# Mutating an antibody Fv against ribosomal protein bL21

The target was large ribosomal subunit protein bL21 (rplU) from Prochlorococcus marinus.

Target sequence: MAEKPAAKPKAAAAKAEAKDQSDSYAIVEASGQQFWLQPNRYYDLDRLQAAVDDTVTLENVLLIKDGKNDTTVGQPYVKGASVELKVMDHRRGPKIIVYKMRPKKKTRRKNGHRQELTRVMVQSISIDGKALS

Starting Fv, numbered sequentially along each chain: VH: QVQLQESGPGLVKPSQTLSLTCTVSGYSITSGYYWHWIRQHPGKGLEWIGSIYHSGSTDYNPSLKSLVTISADTSKNQFSLKLSSVTAADTAVYYCARSEWESFGYFDYWGQGTTVTVSS VL: DIQMTQSPSSVSASVGDRVTITCKASQGISSYVAWYQQKPGKAPEPLIYKASSLQSGVPSRFSGSGSGTDFTLTISSLQPEDFATYYCQQANSFPYTFGQGTKLEIK

Co-folded model of the target and the binder:
Amino acid sequence: MAEKPAAKPKAAAAKAEAKDQSDSYAIVEASGQQFWLQPNRYYDLDRLQAAVDDTVTLENVLLIKDGKNDTTVGQPYVKGASVELKVMDHRRGPKIIVYKMRPKKKTRRKNGHRQELTRVMVQSISIDGKALS
Amino acid sequence: QVQLQESGPGLVKPSQTLSLTCTVSGYSITSGYYWHWIRQHPGKGLEWIGSIYHSGSTDYNPSLKSLVTISADTSKNQFSLKLSSVTAADTAVYYCARSEWESFGYFDYWGQGTTVTVSS
Amino acid sequence: DIQMTQSPSSVSASVGDRVTITCKASQGISSYVAWYQQKPGKAPEPLIYKASSLQSGVPSRFSGSGSGTDFTLTISSLQPEDFATYYCQQANSFPYTFGQGTKLEIK
């Protein structure tokens, strides 16, 4: 019985295509979503409780690519893997319109919603305490 | 209307600390913008030095990280650059700049620039 | 660090010409590119952000395109006030880096 093929990770903020010069990344699970994280790049996550300048460590790492080395895939998580983040900022995201699904209503409601966000900077990606390149 | 103005000494001796201040008018520096220092070397072009976020957090170019401090004085609506242990290689025009939260890393307003020469 | 390499280093052109300047990133940067115009003695002025979005107040003869590693700035019909130095800049990751510049001169 073949294991179901793993879905290729689809990064929300990944580069269009990888070049040889920037190869390290991790795919992490947070808040039911997957994030394709590269060092020295910021990302907006769902609001974290940490204060500005705090370091946050993510350990639910699904996959790590180490420079030009082979990819390490977790089952489900890569043991000993972590991603270290610095909290830059907390902010509300842009207002979006949320429709209620009522297909035949003139009384359709539009609700404004702003997601609470934390902007983080990826400081390092590590396996067993060793930062990747 | 947002305006940024650099100020500070134009001449600094080697090994000393370069101090520059950017005065912001038209907006509070705490109003959700990001504030940056960028310099332009003679004949070499532009180099990002670092940023201070409206939250007070900072990030610096790794090539300068041990030498640079960016800080804010909210009561004066100013943010400042200190660069320690300067050499002739630090001679440049220094600019302060702004970016919006949604467009971080895109510098939409720049100061006039101030020339700093490092010489004995 | 992501290197941004511009070409050409300089170009001579006449008013009315179409001018194209290219910028190549040393790695993929999606569309996280800005372009700036700088006249002598002045600060850079933003022209383009996110590779192709025109900054407010910039004339429509300026346009940007590209994604990944290869980006272009195009001036469709050169005007006298367009003689300046142009810089690309990546906004993908720290440290933010600039191209070395392209000087556009009167022929």

All structures and binding effects described here were predicted by computation rather than measured.

Round 1. The starting design, the first template, received VH G32->Y/S103->L. The backbone of G32 in CDR-H1 had hydrogen-bonded to target R91, while S103 in CDR-H3 had no lasting partner. The pair was predicted to diminish binding greatly, and the template stayed. No reliable pose emerged. Tyrosine may have crowded a position suited to glycine, but neither mutation was tested alone.

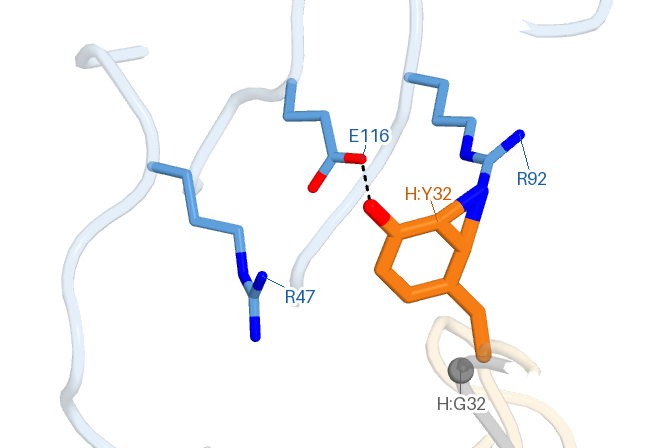
VH G32->Y near target R47, R92 and E116, with the old binder overlaid on the new pose (old residue gray, new orange, target blue). These views use one predicted model apiece and draw its polar contacts as dashes; the description keeps to bonds found in a majority of the models.

Round 2. VH S103->R/VL K50->A changed residues in CDR-H3 and CDR-L2, neither of which had consistently touched the target. The variant came out ahead in the prediction and became the template. Neither new residue found a steady partner, so the contacts did not explain the gain.

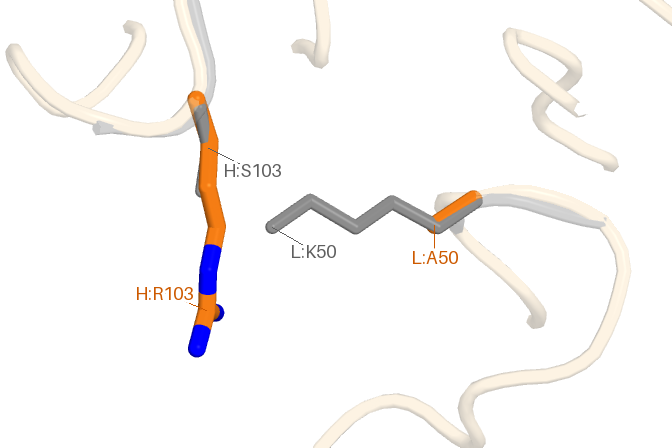
VH S103->R/VL K50->A, with no target residue near enough to draw.

Round 3. VL A50->K/F94->W restored the lysine at a free position and enlarged a CDR-L3 contact. F94 had rested against target M121 and formed a backbone-to-backbone hydrogen bond with target N40. Predicted binding fell sharply, and both mutations were dropped. The Fv could not be placed confidently; perhaps the larger indole disturbed the backbone pairing, though the lysine may have contributed.

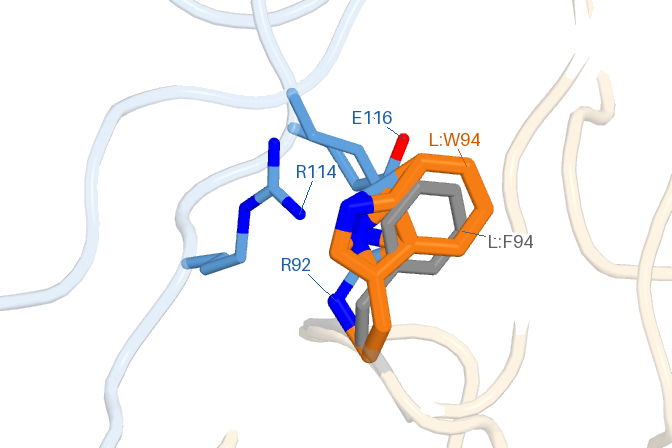
VL F94->W with target R92, R114 and E116.

Round 4. VH E100->Y/VH R103->T/VL A50->D altered residues that all lacked stable target contacts. This design came out far behind in the prediction and was discarded. With no trustworthy pose and no direct contact removed, the cause remained unclear.

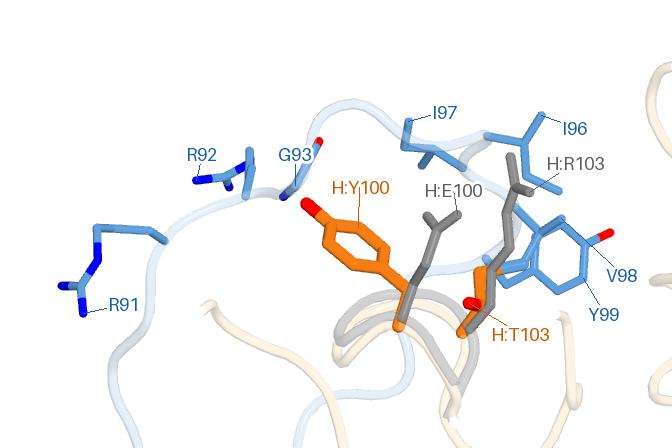
VH E100->Y/R103->T with target R91 to G93 and I96 to Y99.

Round 5. The mutations were VH W101->E/VH F104->W/VL Q27->Y. In CDR-H3, W101 had lain against target D44, R91 and R119, its backbone hydrogen-bonding to R119, and F104 had contacted target Y42 and M88. Q27 in CDR-L1 had grazed target S22. The combination was predicted to diminish binding severely and was set aside. No convincing complex formed. Replacing a broad aromatic ring with a carboxylate beside acidic target D44 was a plausible cause, though not an isolated one.

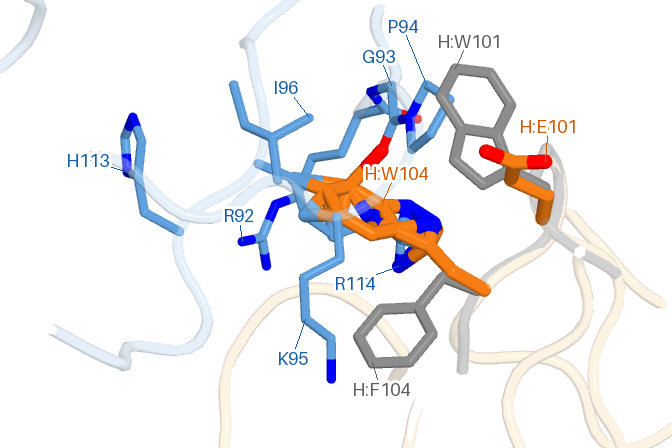
VH W101->E/F104->W with target R92 to I96, H113 and R114.

Round 6. VH R103->S/VL A50->K/VL A91->F undid round 2 and added a ring in CDR-L3. None of the replaced residues had held a steady contact. The variant finished far behind in the prediction, leaving the template unchanged. VH S103 brushed target Y42, while VL K50 and F91 found no partner. The pose shifted: VH W101 lost target D44, VH F104 lost target M88, and VL Y32 lost its hydrogen bond to target R41. VH H54 settled against target D89 and VH E100 against target R102, but VH R98 also approached that like-charged arginine. As the only difference from the starting design, VL F91 may have displaced neighboring loops.

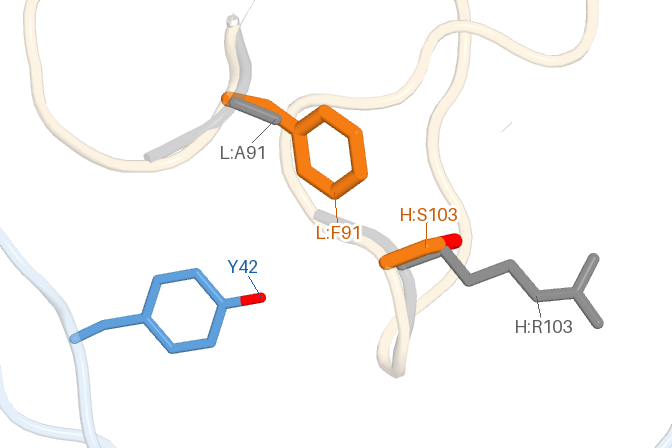
VH R103->S/VL A91->F with target Y42.

Round 7. Next came VH R103->Y/VH F104->M/VL A50->D. Only F104 had engaged the target, at Y42 and M88. Together they were predicted to boost binding, and this became the template. In a shifted pose, VH M104 kept both partners, VH Y103 lay against target E3 and K4 and hydrogen-bonded to the K4 backbone, and VL D50 met target P5. Reaching the target's N-terminal segment while preserving the hydrophobic contact may have helped, but no single mutation could be credited.

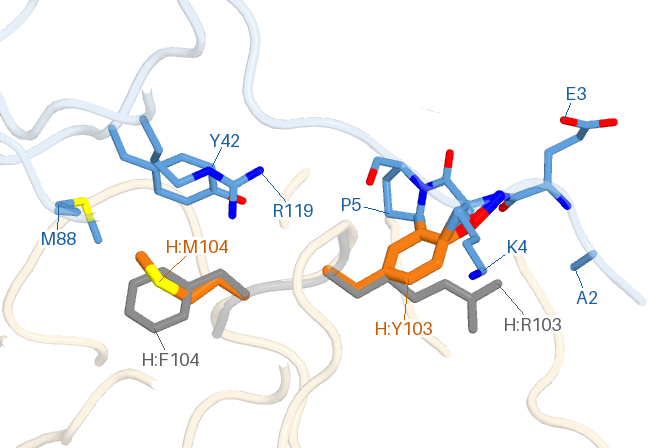
VH R103->Y/F104->M with target A2 to P5, Y42, M88 and R119.

Round 8. VH M104->F/VL D50->K replaced the methionine against target Y42 and M88 and the aspartate beside target P5. The prediction put this design far behind, and it was not kept. Its pose was uncertain. Both incoming residues had been present at the start, so they may have suited VH Y103 poorly, or the charge reversal may have been costly in itself.

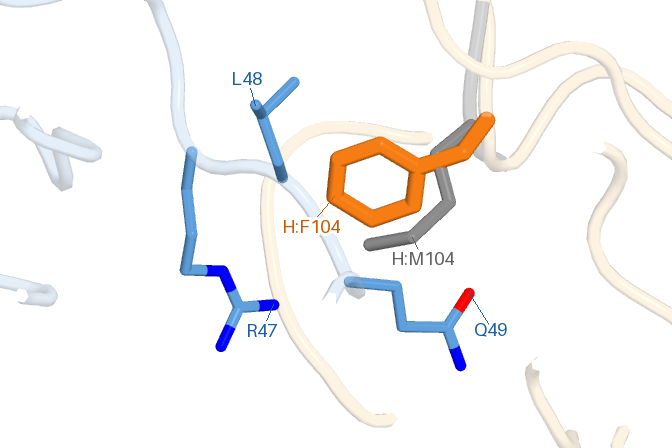
VH M104->F with target R47, L48 and Q49.

Round 9. VH Y103->L/VH M104->Y/VL D50->K changed the residues touching target E3 to P5, Y42 and M88. These mutations were predicted to diminish binding, so the template stood. VH Y104 still reached target Y42 and M88, but VH L103 and VL K50 made no lasting contacts. As the pose moved, VH G32 lost its hydrogen bond to target R91, and VH Y34 and S55 lost contacts with target D89. These losses, added to those at the N-terminus, may have accounted for the decline.

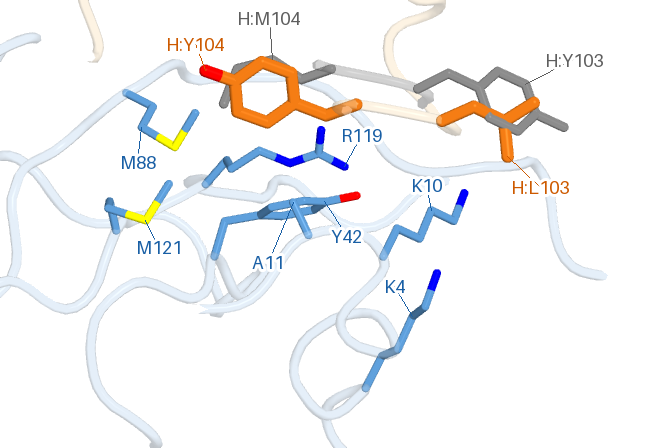
VH Y103->L/M104->Y with target residues including K4, Y42, M88 and M121.

Round 10. The template received VH Y34->E/VH T58->D/VL G28->R. Y34 in CDR-H1 had hydrogen-bonded to target D89 and R119, and the backbone of T58 in CDR-H2 to target K86; G28 in CDR-L1 had no regular partner. Predicted binding dropped steeply, and nothing was carried forward. No dependable pose was found. Glutamate at VH 34 might have been repelled by target D89, although the other mutations could share the blame.

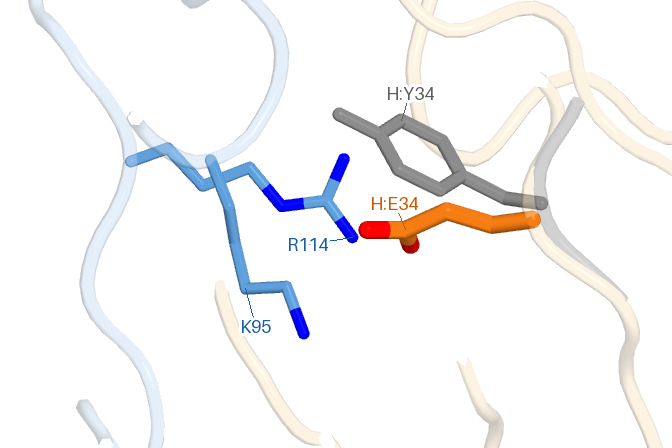
VH Y34->E with target K95 and R114.

Round 11. This round combined VH Y53->S/VH Y103->T/VL S53->Y. VH Y53 in CDR-H2 had leaned on target M88, VH Y103 had held target E3 and K4, and VL S53 in CDR-L2 had skimmed target A2. The variant came out about level in the prediction, and the template was retained. VH S53 and T103 only grazed target M88 and Y42, respectively, and VL Y53 had no steady partner. The shifted pose brought VL Q27 against target Q21 but broke the links from VH G32, Y34 and S55 to target R91, D89 and V52, respectively. Neither VH tyrosine appeared essential, although the new contact may have compensated.

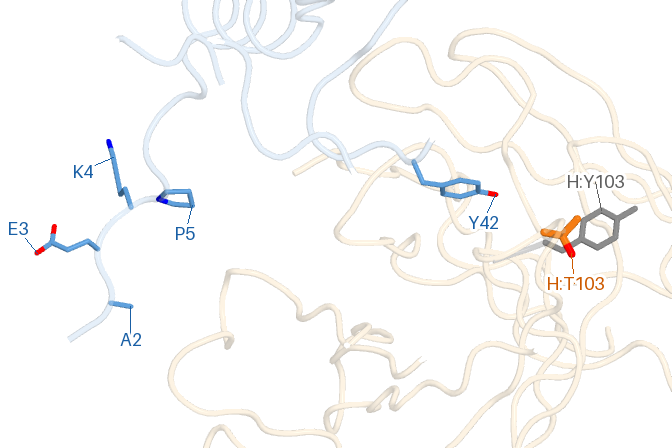
VH Y103->T with target A2 to P5 and Y42.

Round 12. The mutations were VH H54->Y/VH Y103->L/VH M104->L/VL D50->A. H54 in CDR-H2 had hydrogen-bonded to target D89 and R91, Y103 and D50 had held the target's N-terminal segment, and M104 had touched target Y42 and M88. The design edged slightly ahead in the prediction and became the template. The pose shifted, and among the new residues only VH L104 kept a steady contact, with target Y42. VL N92 also stopped packing against target R41. These contact losses offered no explanation for the small gain.

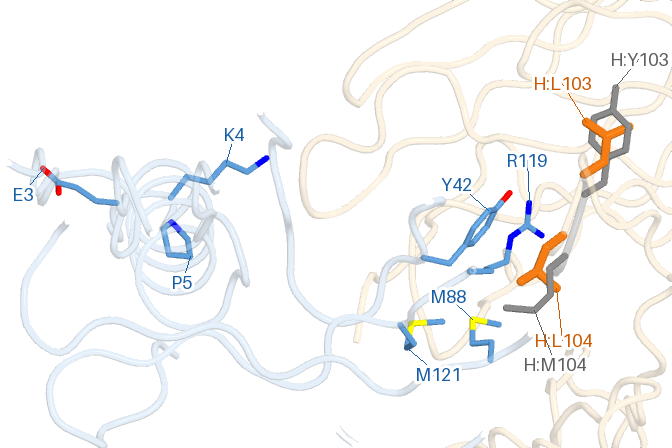
VH Y103->L/M104->L with target E3 to P5, Y42, M88, R119 and M121.

Round 13. VL N92->K/F94->L altered CDR-L3, where the N92 backbone had hydrogen-bonded to target R41 and F94 had engaged target N40 and M121. The pair was predicted to diminish binding greatly and was rejected. The Fv adopted a different pose, with VL K92 forming a salt bridge to target D54 and VL L94 contacting target Q49. The original loop probably helped set the orientation, and the new salt bridge apparently could not make up for that.

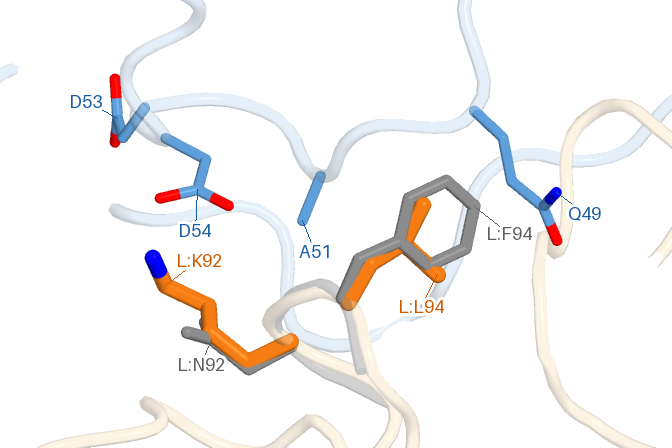
VL N92->K/F94->L with target Q49, A51, D53 and D54.

Round 14. VH Y54->H/VH L103->Y/VL A50->D reverted residues that had no stable contacts in the template. Predicted binding was essentially unchanged, and the template stayed. VH H54 regained its hydrogen bond to target D89, but VH Y103 and VL D50 did not recover their partners. In the shifted pose, VH E102 formed a salt bridge with target R91, VH G32 lost its bond to that arginine, and VL Q27 engaged target D23. The gains and loss may have offset each other.

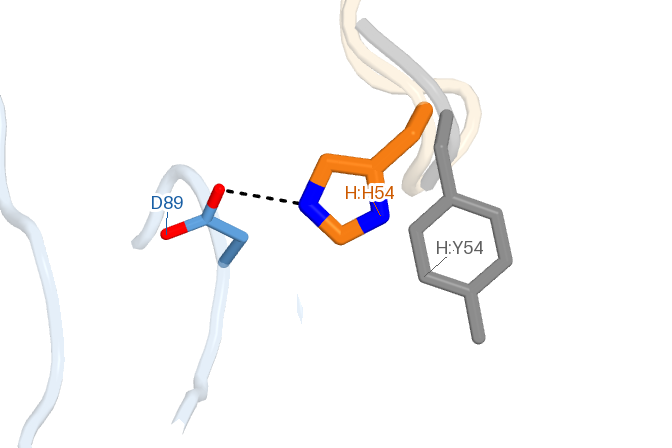
VH Y54->H with target D89.

The best design came from round 12 and carried VH H54->Y/VH S103->L/VH F104->L/VL K50->A relative to the start. It came out far ahead of the starting design in the prediction, with a moderately confident interface.

Final Fv: VH: QVQLQESGPGLVKPSQTLSLTCTVSGYSITSGYYWHWIRQHPGKGLEWIGSIYYSGSTDYNPSLKSLVTISADTSKNQFSLKLSSVTAADTAVYYCARSEWELLGYFDYWGQGTTVTVSS VL: DIQMTQSPSSVSASVGDRVTITCKASQGISSYVAWYQQKPGKAPEPLIYAASSLQSGVPSRFSGSGSGTDFTLTISSLQPEDFATYYCQQANSFPYTFGQGTKLEIK

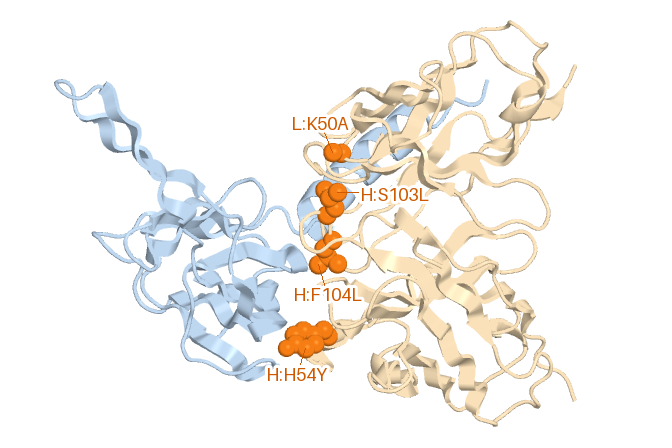
The final complex, with the target pale blue, the binder pale orange and side chains differing from the start as orange spheres.

Overall, the predictions favored preserving the contacts on the target's strands. In VH, that meant aromatic W101 against target D44, R91 and R119, Y34 hydrogen-bonding to target R119, and small G32 by target R91. In VL, it meant Y32 and N92 at target R41, and F94 at target N40 and M121. VH S55, S57, T58 and acidic D59 supplied polar contacts to target M88, D53 and K86. None of these positions was mutated alone, and several were never varied.

At VH 104, the leading designs placed an aliphatic side chain, leucine or methionine, against target Y42, whereas VH 53, 54 and 103 tolerated variety. The predictions favored alanine or aspartate at VL 50, since every variant restoring lysine fell behind, though always alongside other mutations. They also disfavored combinations that put acids at VH 34 or 101, added aromatic bulk at VH 32, VH 100 or VL 91, or replaced VL F94.